Mutations in a minibinder against a Hyphomicrobiales L,D-transpeptidase domain

The binder covers a surface of strands, loops and short helical segments, where aromatic side chains and prolines lie among charged residues. This surface belongs to an L,D-transpeptidase catalytic domain-containing protein from Hyphomicrobiales. All structures and outcomes here are model predictions, untested by experiment.

Target sequence: MTVTENGFVKYRWKVSTARNGYVTPTGSWSAKWLSRDHSSRKYDNAPMPYAVFFNGGYAVHATFDLKRLGRPASHGCVRLHPDNAAEFFSLARQAGLANTRVVITR

Starting binder sequence: DEELIDEFVRLMVRLVRTGDLSVYREIKRYLRKIKRSGKGRKAYRWHRSVLRYVEKYIPPELREQ

Folding the sequences together gives this model.
């Protein structure tokens, strides 16, 4: 995940996306809503700390599965190290939802 | 509320990285602080559910009896 601010690269972070049998959507969206303490009702109330939702039920959020970070692991969400998810959440909150874009490529 | 969540997430990362029993003691004390704070049962439940979730990534003998 590459984070840019005002056209400049600010961060490059490892992420985990959909594991086998699931899909992380490709495309470009603005952030839709934020939740610091969200839980996934669909996936056994799994916690989604620092969630930035960009497409329906898909979000960028923290994971505690640190060993799998950088490898496919999710049901479609973009997982970050908690420190990085907190920073992205903070940036999105400061910039505003309409000014925060999530672009996912192959 | 925000400070409580941020501090708790830091404790969870430390627990996962180290597996240290002293971190469990700090977490239990922190959960009691949340319960006493009057922030509501929803906040307490969320924090407790996070602890249950991360326990999967530490050895079972580290869990409190």
């Amino acid at each position: 995940m590459t984070v840019t601010e005002n056209g400049f690269v600010k961060y490059r972070w490892k992420v985990s996306t959909a594991r086998n049998g699931y899909v992380t959507p490709t495309g470009s969206w603005s952030a839709k809503w934020l939740s610091r303490d969200h839980s996934s009702r669909k996936y056994d109330n799994a916690p989604m700390p620092y969630a930035v939702f960009f497409n329906g039920g898909y979000a960028v959020h923290a994971t505690f599965d640190l060993k799998r970070l950088g490898r496919p692991a999710s049901h479609g969400c973009v997982r970050l190290h908690p420190d990085n998810a907190a920073e992205f959440f903070s940036l999105a909150r400061q910039a505003g939802l309409a000014n925060t874009r999530v672009v996912i490529t192959r | 509320d925000e400070e409580l969540i941020d501090e708790f997430v830091r404790l969870m990362v430390r627990l996962v990285r180290t597996g240290d029993l002293s971190v469990y003691r700090e977490i239990k004390r922190y959960l009691r602080k949340i319960k006493r704070s009057g922030k509501g049962r929803k906040a307490y439940r969320w924090h407790r559910s996070v602890l249950r979730y991360v326990e999967k990534y530490i050895p079972p003998e580290l869990r409190e009896q």

The 65-residue binder meets the target with helices 1 and 3. Each round mutates the incumbent, the best design so far, and is compared with it. Mutated residues are always the binder's, and their contact partners the target's.

Round 1 makes I5L/V13E in helix 1, where Ile5 touches Arg36 and Asp37, and Val13 touches Phe64 and Pro82. The design ranks worse and is dropped. No reliable binding arrangement emerges, though burying a carboxylate against nonpolar rings is a plausible cost.

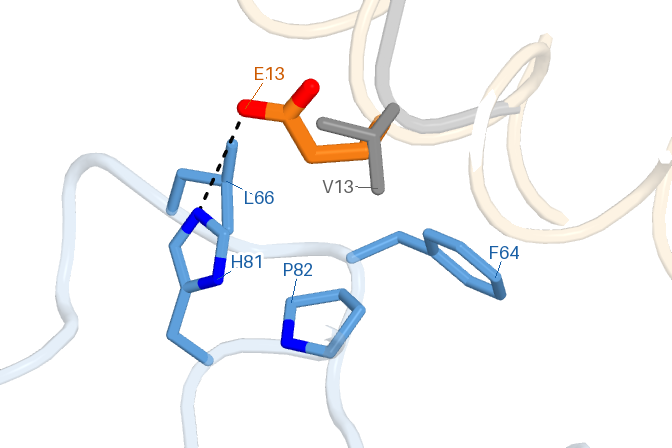
V13E near target Phe64, Leu66, His81 and Pro82, with the old side chain gray, the new one orange and target residues blue. In every panel, a dashed line is a polar contact in that particular model; the description keeps to bonds found in a majority of the models.

Round 2 makes E2D/I5T/W46R/Y53M. Glu2 forms salt bridges with Arg36 and Arg93, and Ile5 is as before. In helix 3, Trp46 rests on Asp37 and Pro49 and hydrogen-bonds to Ser39 and the backbone of Asp37 and His38, while Tyr53 covers Ala46 and Pro47. Predicted binding is reduced, so the incumbent stays. The placement is uncertain, but losing aromatic rings that suit proline surfaces may matter.

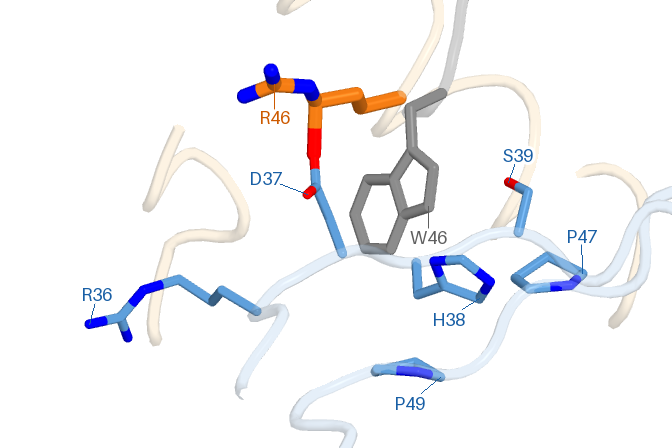
W46R near target Asp37, His38, Ser39 and Pro49.

Round 3 makes I5L/M12I/W46F/V54L. Ile5 and Trp46 have the contacts just described, and Met12 and Val54 touch Phe64. The variant comes out behind in the prediction and is discarded. Without a dependable model the cause is open, although phenylalanine lacks tryptophan's hydrogen-bond donor.

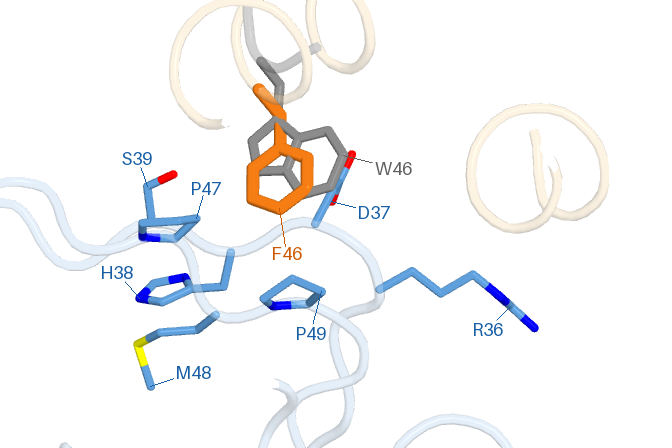
W46F near target Asp37, His38, Ser39 and Pro49.

Round 4 makes S49N/P59L at helix 3 positions without persistent contacts. The pair is predicted to stabilize the complex and is kept. Asn49 hydrogen-bonds to Ser39 and the Asn45 backbone, and binder Arg52 and Lys56 gain salt bridges to Asp44, while binder Tyr57 leaves Asp65. Leu59 makes no contact, but removing proline may regularize the helix.

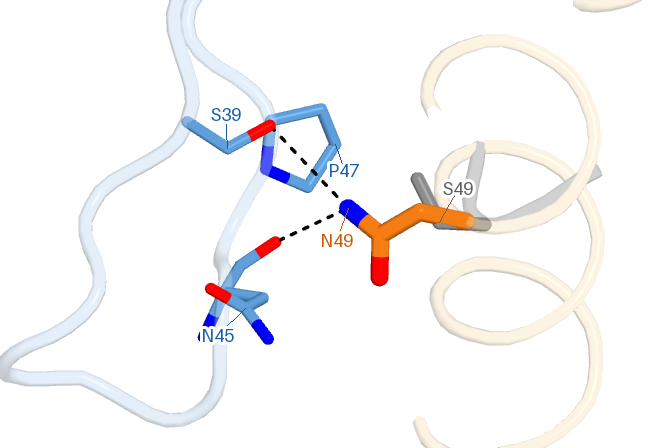
S49N near target Ser39, Asn45 and Pro47.

Round 5 makes E2Q/I5K/V16M/Y53V. Glu2, Ile5 and Tyr53 have their starting partners, and Val16, in helix 1, touches Leu66. The design ranks far worse and is rejected. Its binding mode is unresolved; lysine near target Arg36 and a smaller side chain over target Pro47 are both suspects.

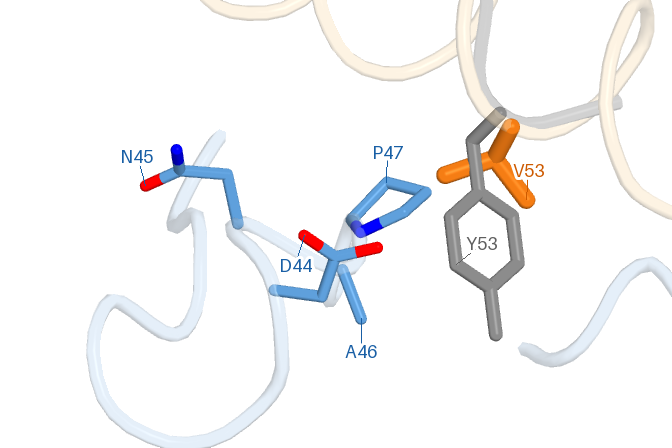
Y53V near target Ala46 and Pro47.

Round 6 makes E2A/R63W. Glu2 pairs with Arg36 and Arg93, whereas Arg63, late in helix 3, has no regular partner. Predicted binding is improved, giving a new incumbent. Ala2 still touches Arg36, and Trp63 stays off the target. The lost salt bridges appear dispensable, but the contacts do not explain the gain.

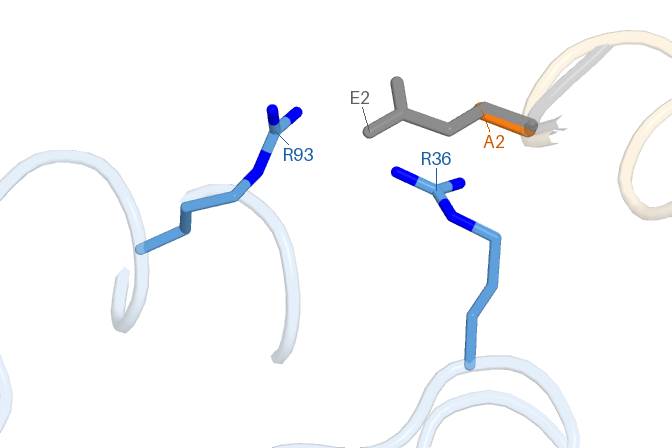
E2A near target Arg36 and Arg93.

Round 7 makes L21R/K42R/E64S in helices 2 and 3, where none of the three holds a contact. The variant is predicted to bind more tightly and is adopted. The new residues also lack steady partners. Binder Glu61 no longer lies close to target Asp65, which may ease repulsion.

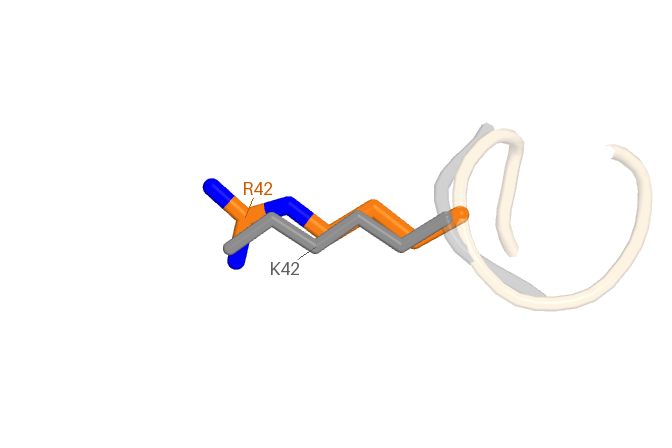
K42R, with no target residue close enough to be drawn.

Round 8 makes I5Q/V16A/R52A/Y53K. Ile5 touches Arg36 and Asp37, Val16 touches Leu66, Arg52 binds the side chain and backbone of Asp44, and Tyr53 covers Ala46 and Pro47. The set is predicted to destabilize the complex and is dropped. Gln5 hydrogen-bonds to the Arg36 backbone, Ala16 touches Phe64 and Leu66, and Lys53 pairs with Asp44 but leaves Ala46. Ala52 and binder Lys56 lose Asp44, so the new bonds probably fail to repay those surrendered.

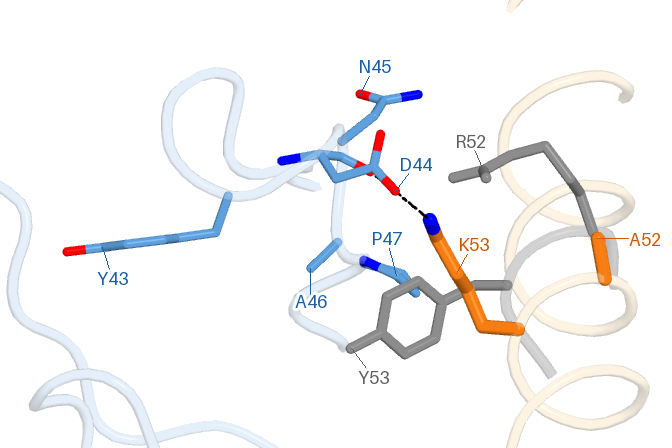
Y53K/R52A near target Asp44, Ala46 and Pro47.

Round 9 makes N49S/V50A in helix 3. Asn49 bonds to Ser39 and Asn45, and Val50 touches Pro47 and Phe64. The pair ranks worse, leaving the incumbent in place. Ser49 only grazes Asn45, Ala50 and binder Val13 lose Phe64, and binder Arg52 loses its bond to the Asp44 backbone. The sparser interface may be responsible in this background.

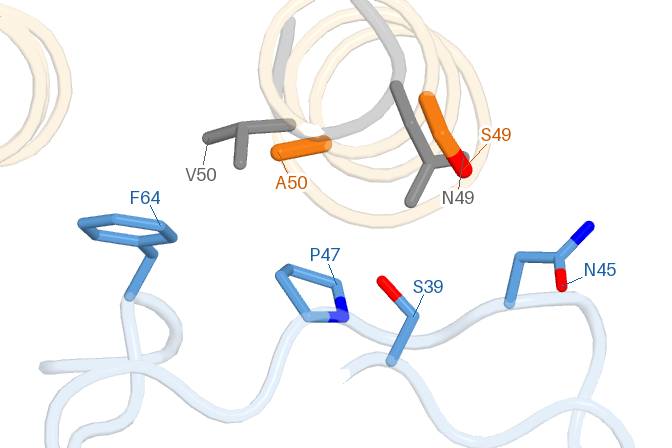
N49S/V50A near target Ser39, Asn45, Pro47 and Phe64.

Round 10 makes I5H/V9H/R17W/W46D. In helix 1, Ile5 meets Arg36 and Asp37, Val9 meets Tyr50 and Phe64, and Arg17 meets Leu66; Trp46 lies against Asp37, His38 and Pro49. Predicted binding is sharply reduced, and the variant is discarded. No trustworthy arrangement results, but trading a large ring for a negative charge beside target Asp37 is probably costly.

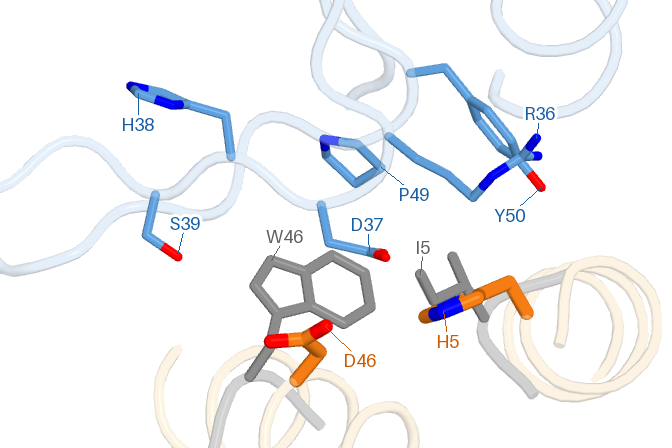
W46D/I5H near target Arg36, Asp37, His38 and Pro49.

Round 11 makes D6E/R52K. Asp6, in helix 1, forms a salt bridge with Arg36 and hydrogen-bonds to Tyr50, while Arg52 holds Asp44. The variant is predicted to bind more weakly and is not kept. Glu6 merely brushes Tyr50, and Lys52 has no lasting partner. Both charges are conserved, suggesting that reach and geometry matter.

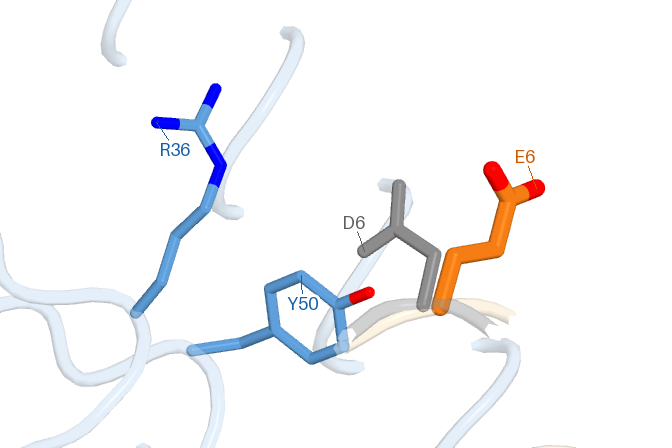
D6E near target Arg36 and Tyr50.

Round 12 makes R17S/H47M/N49S/V50A. Arg17 touches Leu66, His47 in helix 3 has no partner, and Asn49 and Val50 are as before round 9. This combination comes out ahead in the prediction and becomes the incumbent. The losses of round 9 recur, Ser17 scarcely reaches Leu66, Met47 makes no contact, and binder Trp46 gains Pro47. The contrast with round 9 points to R17S, H47M or both, though the contacts offer little explanation.

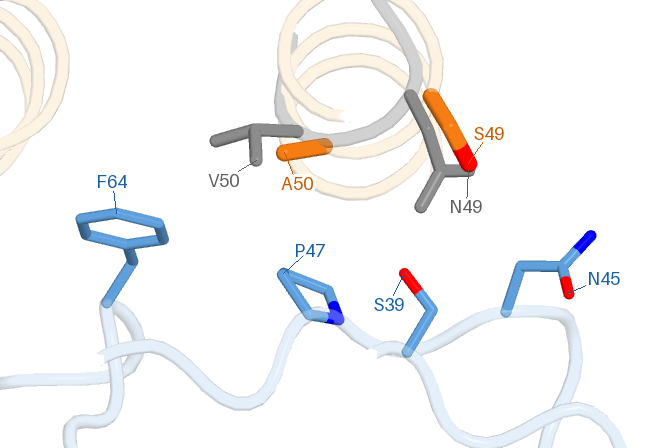
N49S/V50A near target Ser39, Asn45, Pro47 and Phe64.

Round 13 makes D6T/V16E/A50V/V54A. Asp6 binds Arg36 and Tyr50, Val16 touches Phe64 and Leu66, Ala50 touches Pro47, and Val54 touches Phe64. The set is predicted to destabilize the complex strongly and is rejected. Thr6 keeps the hydrogen bond but not the salt bridge, Glu16 approaches the like-charged Asp65, and Ala54 loses contact. Together these probably outweigh Val50 regaining Phe64.

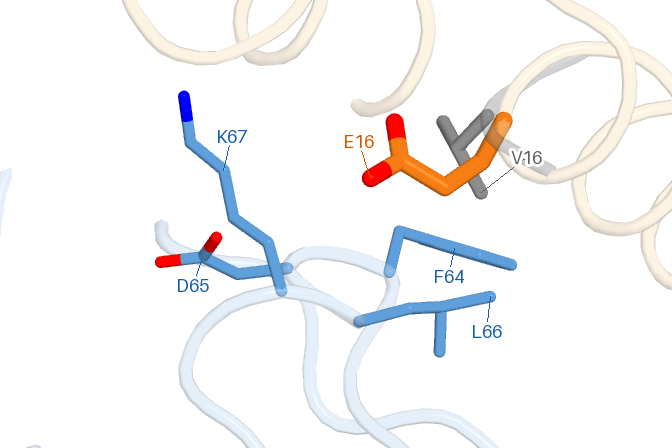
V16E near target Phe64, Asp65 and Leu66.

Round 14 makes Y24L/R48K at noncontacting positions in helices 2 and 3. Predicted binding is essentially unchanged, and the incumbent stands. Neither replacement engages the target, consistent with that result.

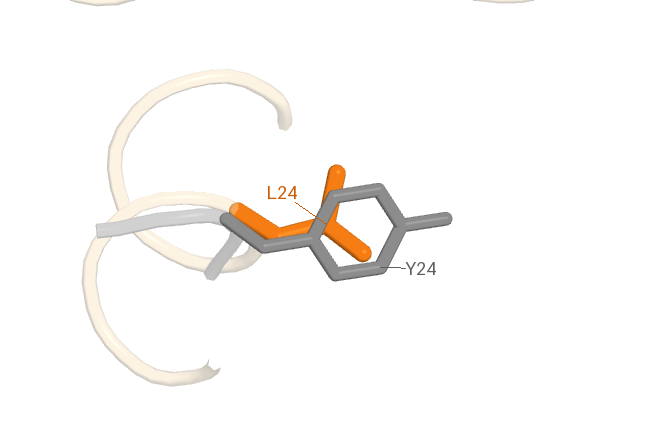
Y24L, with no target residue close enough to be drawn.

Round 15 makes E26R/K33R/G40A in helix 2 and the following loop, again at positions without contacts. The design ranks about the same and is not adopted. The new residues stay clear of the target, which may be why even a charge reversal is tolerated.

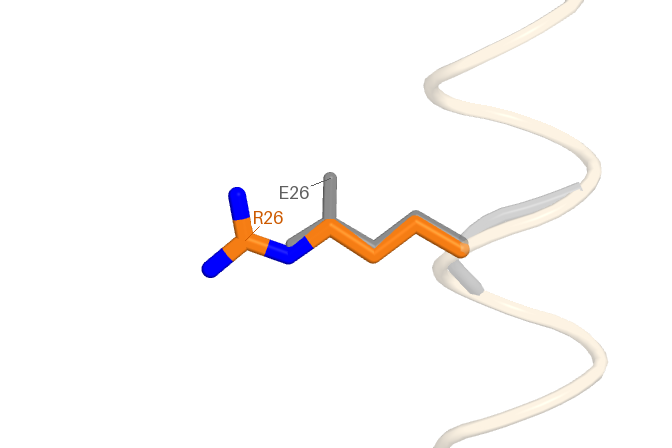
E26R, with no target residue close enough to be drawn.

Round 16 makes I5T/V13M/S49L. Ile5 touches Arg36 and Asp37, Val13 touches Pro82, and Ser49 grazes Asn45. The variant comes out behind in the prediction and is dropped. Thr5 loses Asp37, although Met13 adds Phe64, Leu66 and His81, and Leu49 rests on Asn45. Extra contact need not mean better fit, and the larger side chains may crowd the interface.

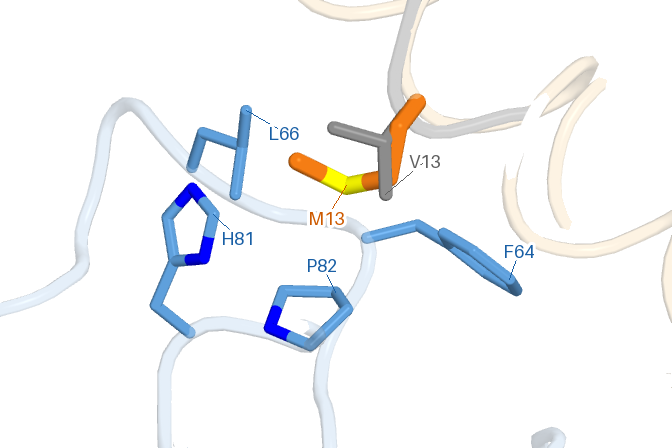
V13M near target Phe64, Leu66, His81 and Pro82.

Round 17 makes E3P/E7K/R48K/L62I in helices 1 and 3, replacing residues without steady partners. The design ranks better and is carried forward. No replacement gains a lasting contact, so the interface leaves the result unexplained. Proline can suit a helix's first turn, and overall charge also shifts.

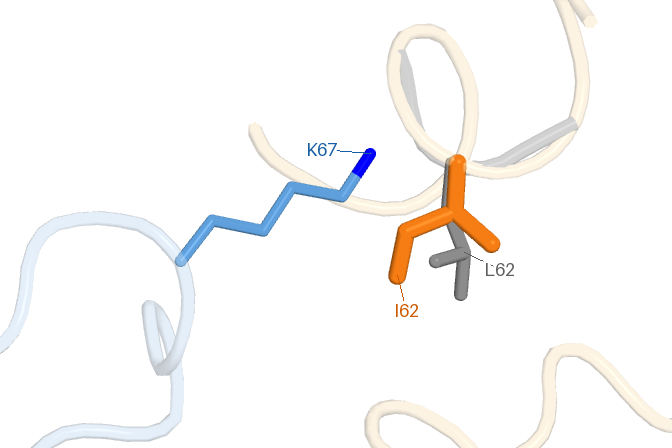
L62I near target Lys67.

Round 18 makes A2R/I62R. Ala2 touches Arg36, while Ile62 has no regular partner. The variant is predicted to bind much more weakly, and the incumbent remains. Arg2 sits near the like-charged Arg36 and Arg93, binder Asp6 loses its salt bridge, and Arg62 makes no steady contact. Repulsion at position 2 is the likeliest cause, though it is not isolated.

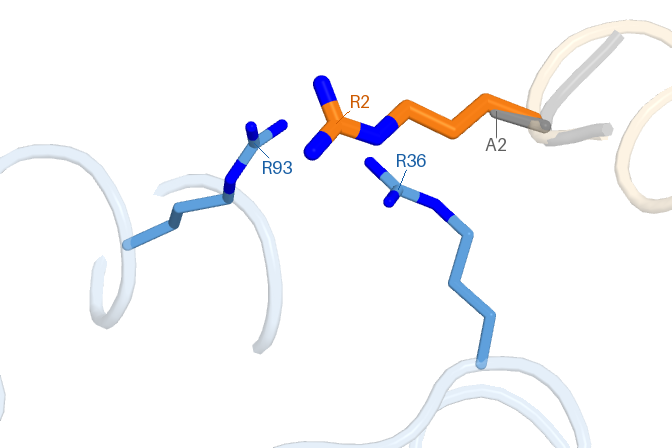
A2R near target Arg36 and Arg93.

The best design is that of round 17, which builds on rounds 4, 6, 7 and 12, with position 49 back at serine. It ranks far better than the start and has a confidently predicted interface.

Final binder sequence: DAPLIDKFVRLMVRLVSTGDRSVYREIKRYLRKIKRSGKGRRAYRWMKSALRYVEKYILPEIWSQ

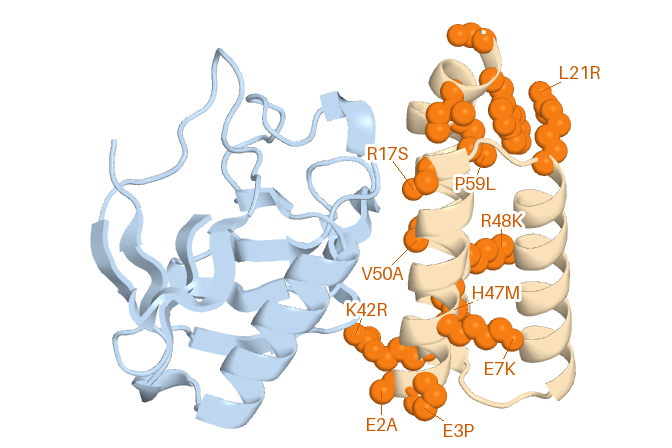
The final complex, with the target pale blue, the binder pale orange and side chains that differ from the start as orange spheres.

The predictions favor nonpolar side chains around target Phe64, Leu66 and Pro82, supplied by binder Val9, Met12, Val13, Val16, Val54 and Ile58. They favor binder Trp46, combining ring surface and hydrogen bonding along target residues 37 to 39 and Pro49, and binder Tyr53 over target Ala46 and Pro47, with Ala50 alongside. At target Arg36, they favor binder Ile5 for packing and Asp6 for a salt bridge, with Ala2 sufficient nearby. In the final model, target Asp37 pairs with binder Arg42, target Asp44 with binder Lys56 and Tyr57, and target Arg68 with binder Glu61.

The predictions disfavor acidic residues at binder positions 13, 16 and 46, positive charge facing target Arg36 and Arg93, and replacement of binder Ile5, Asp6, Trp46 or Tyr53. Because mutations came in groups, each preference is an inference, and several predicted gains involve positions that make no direct contact.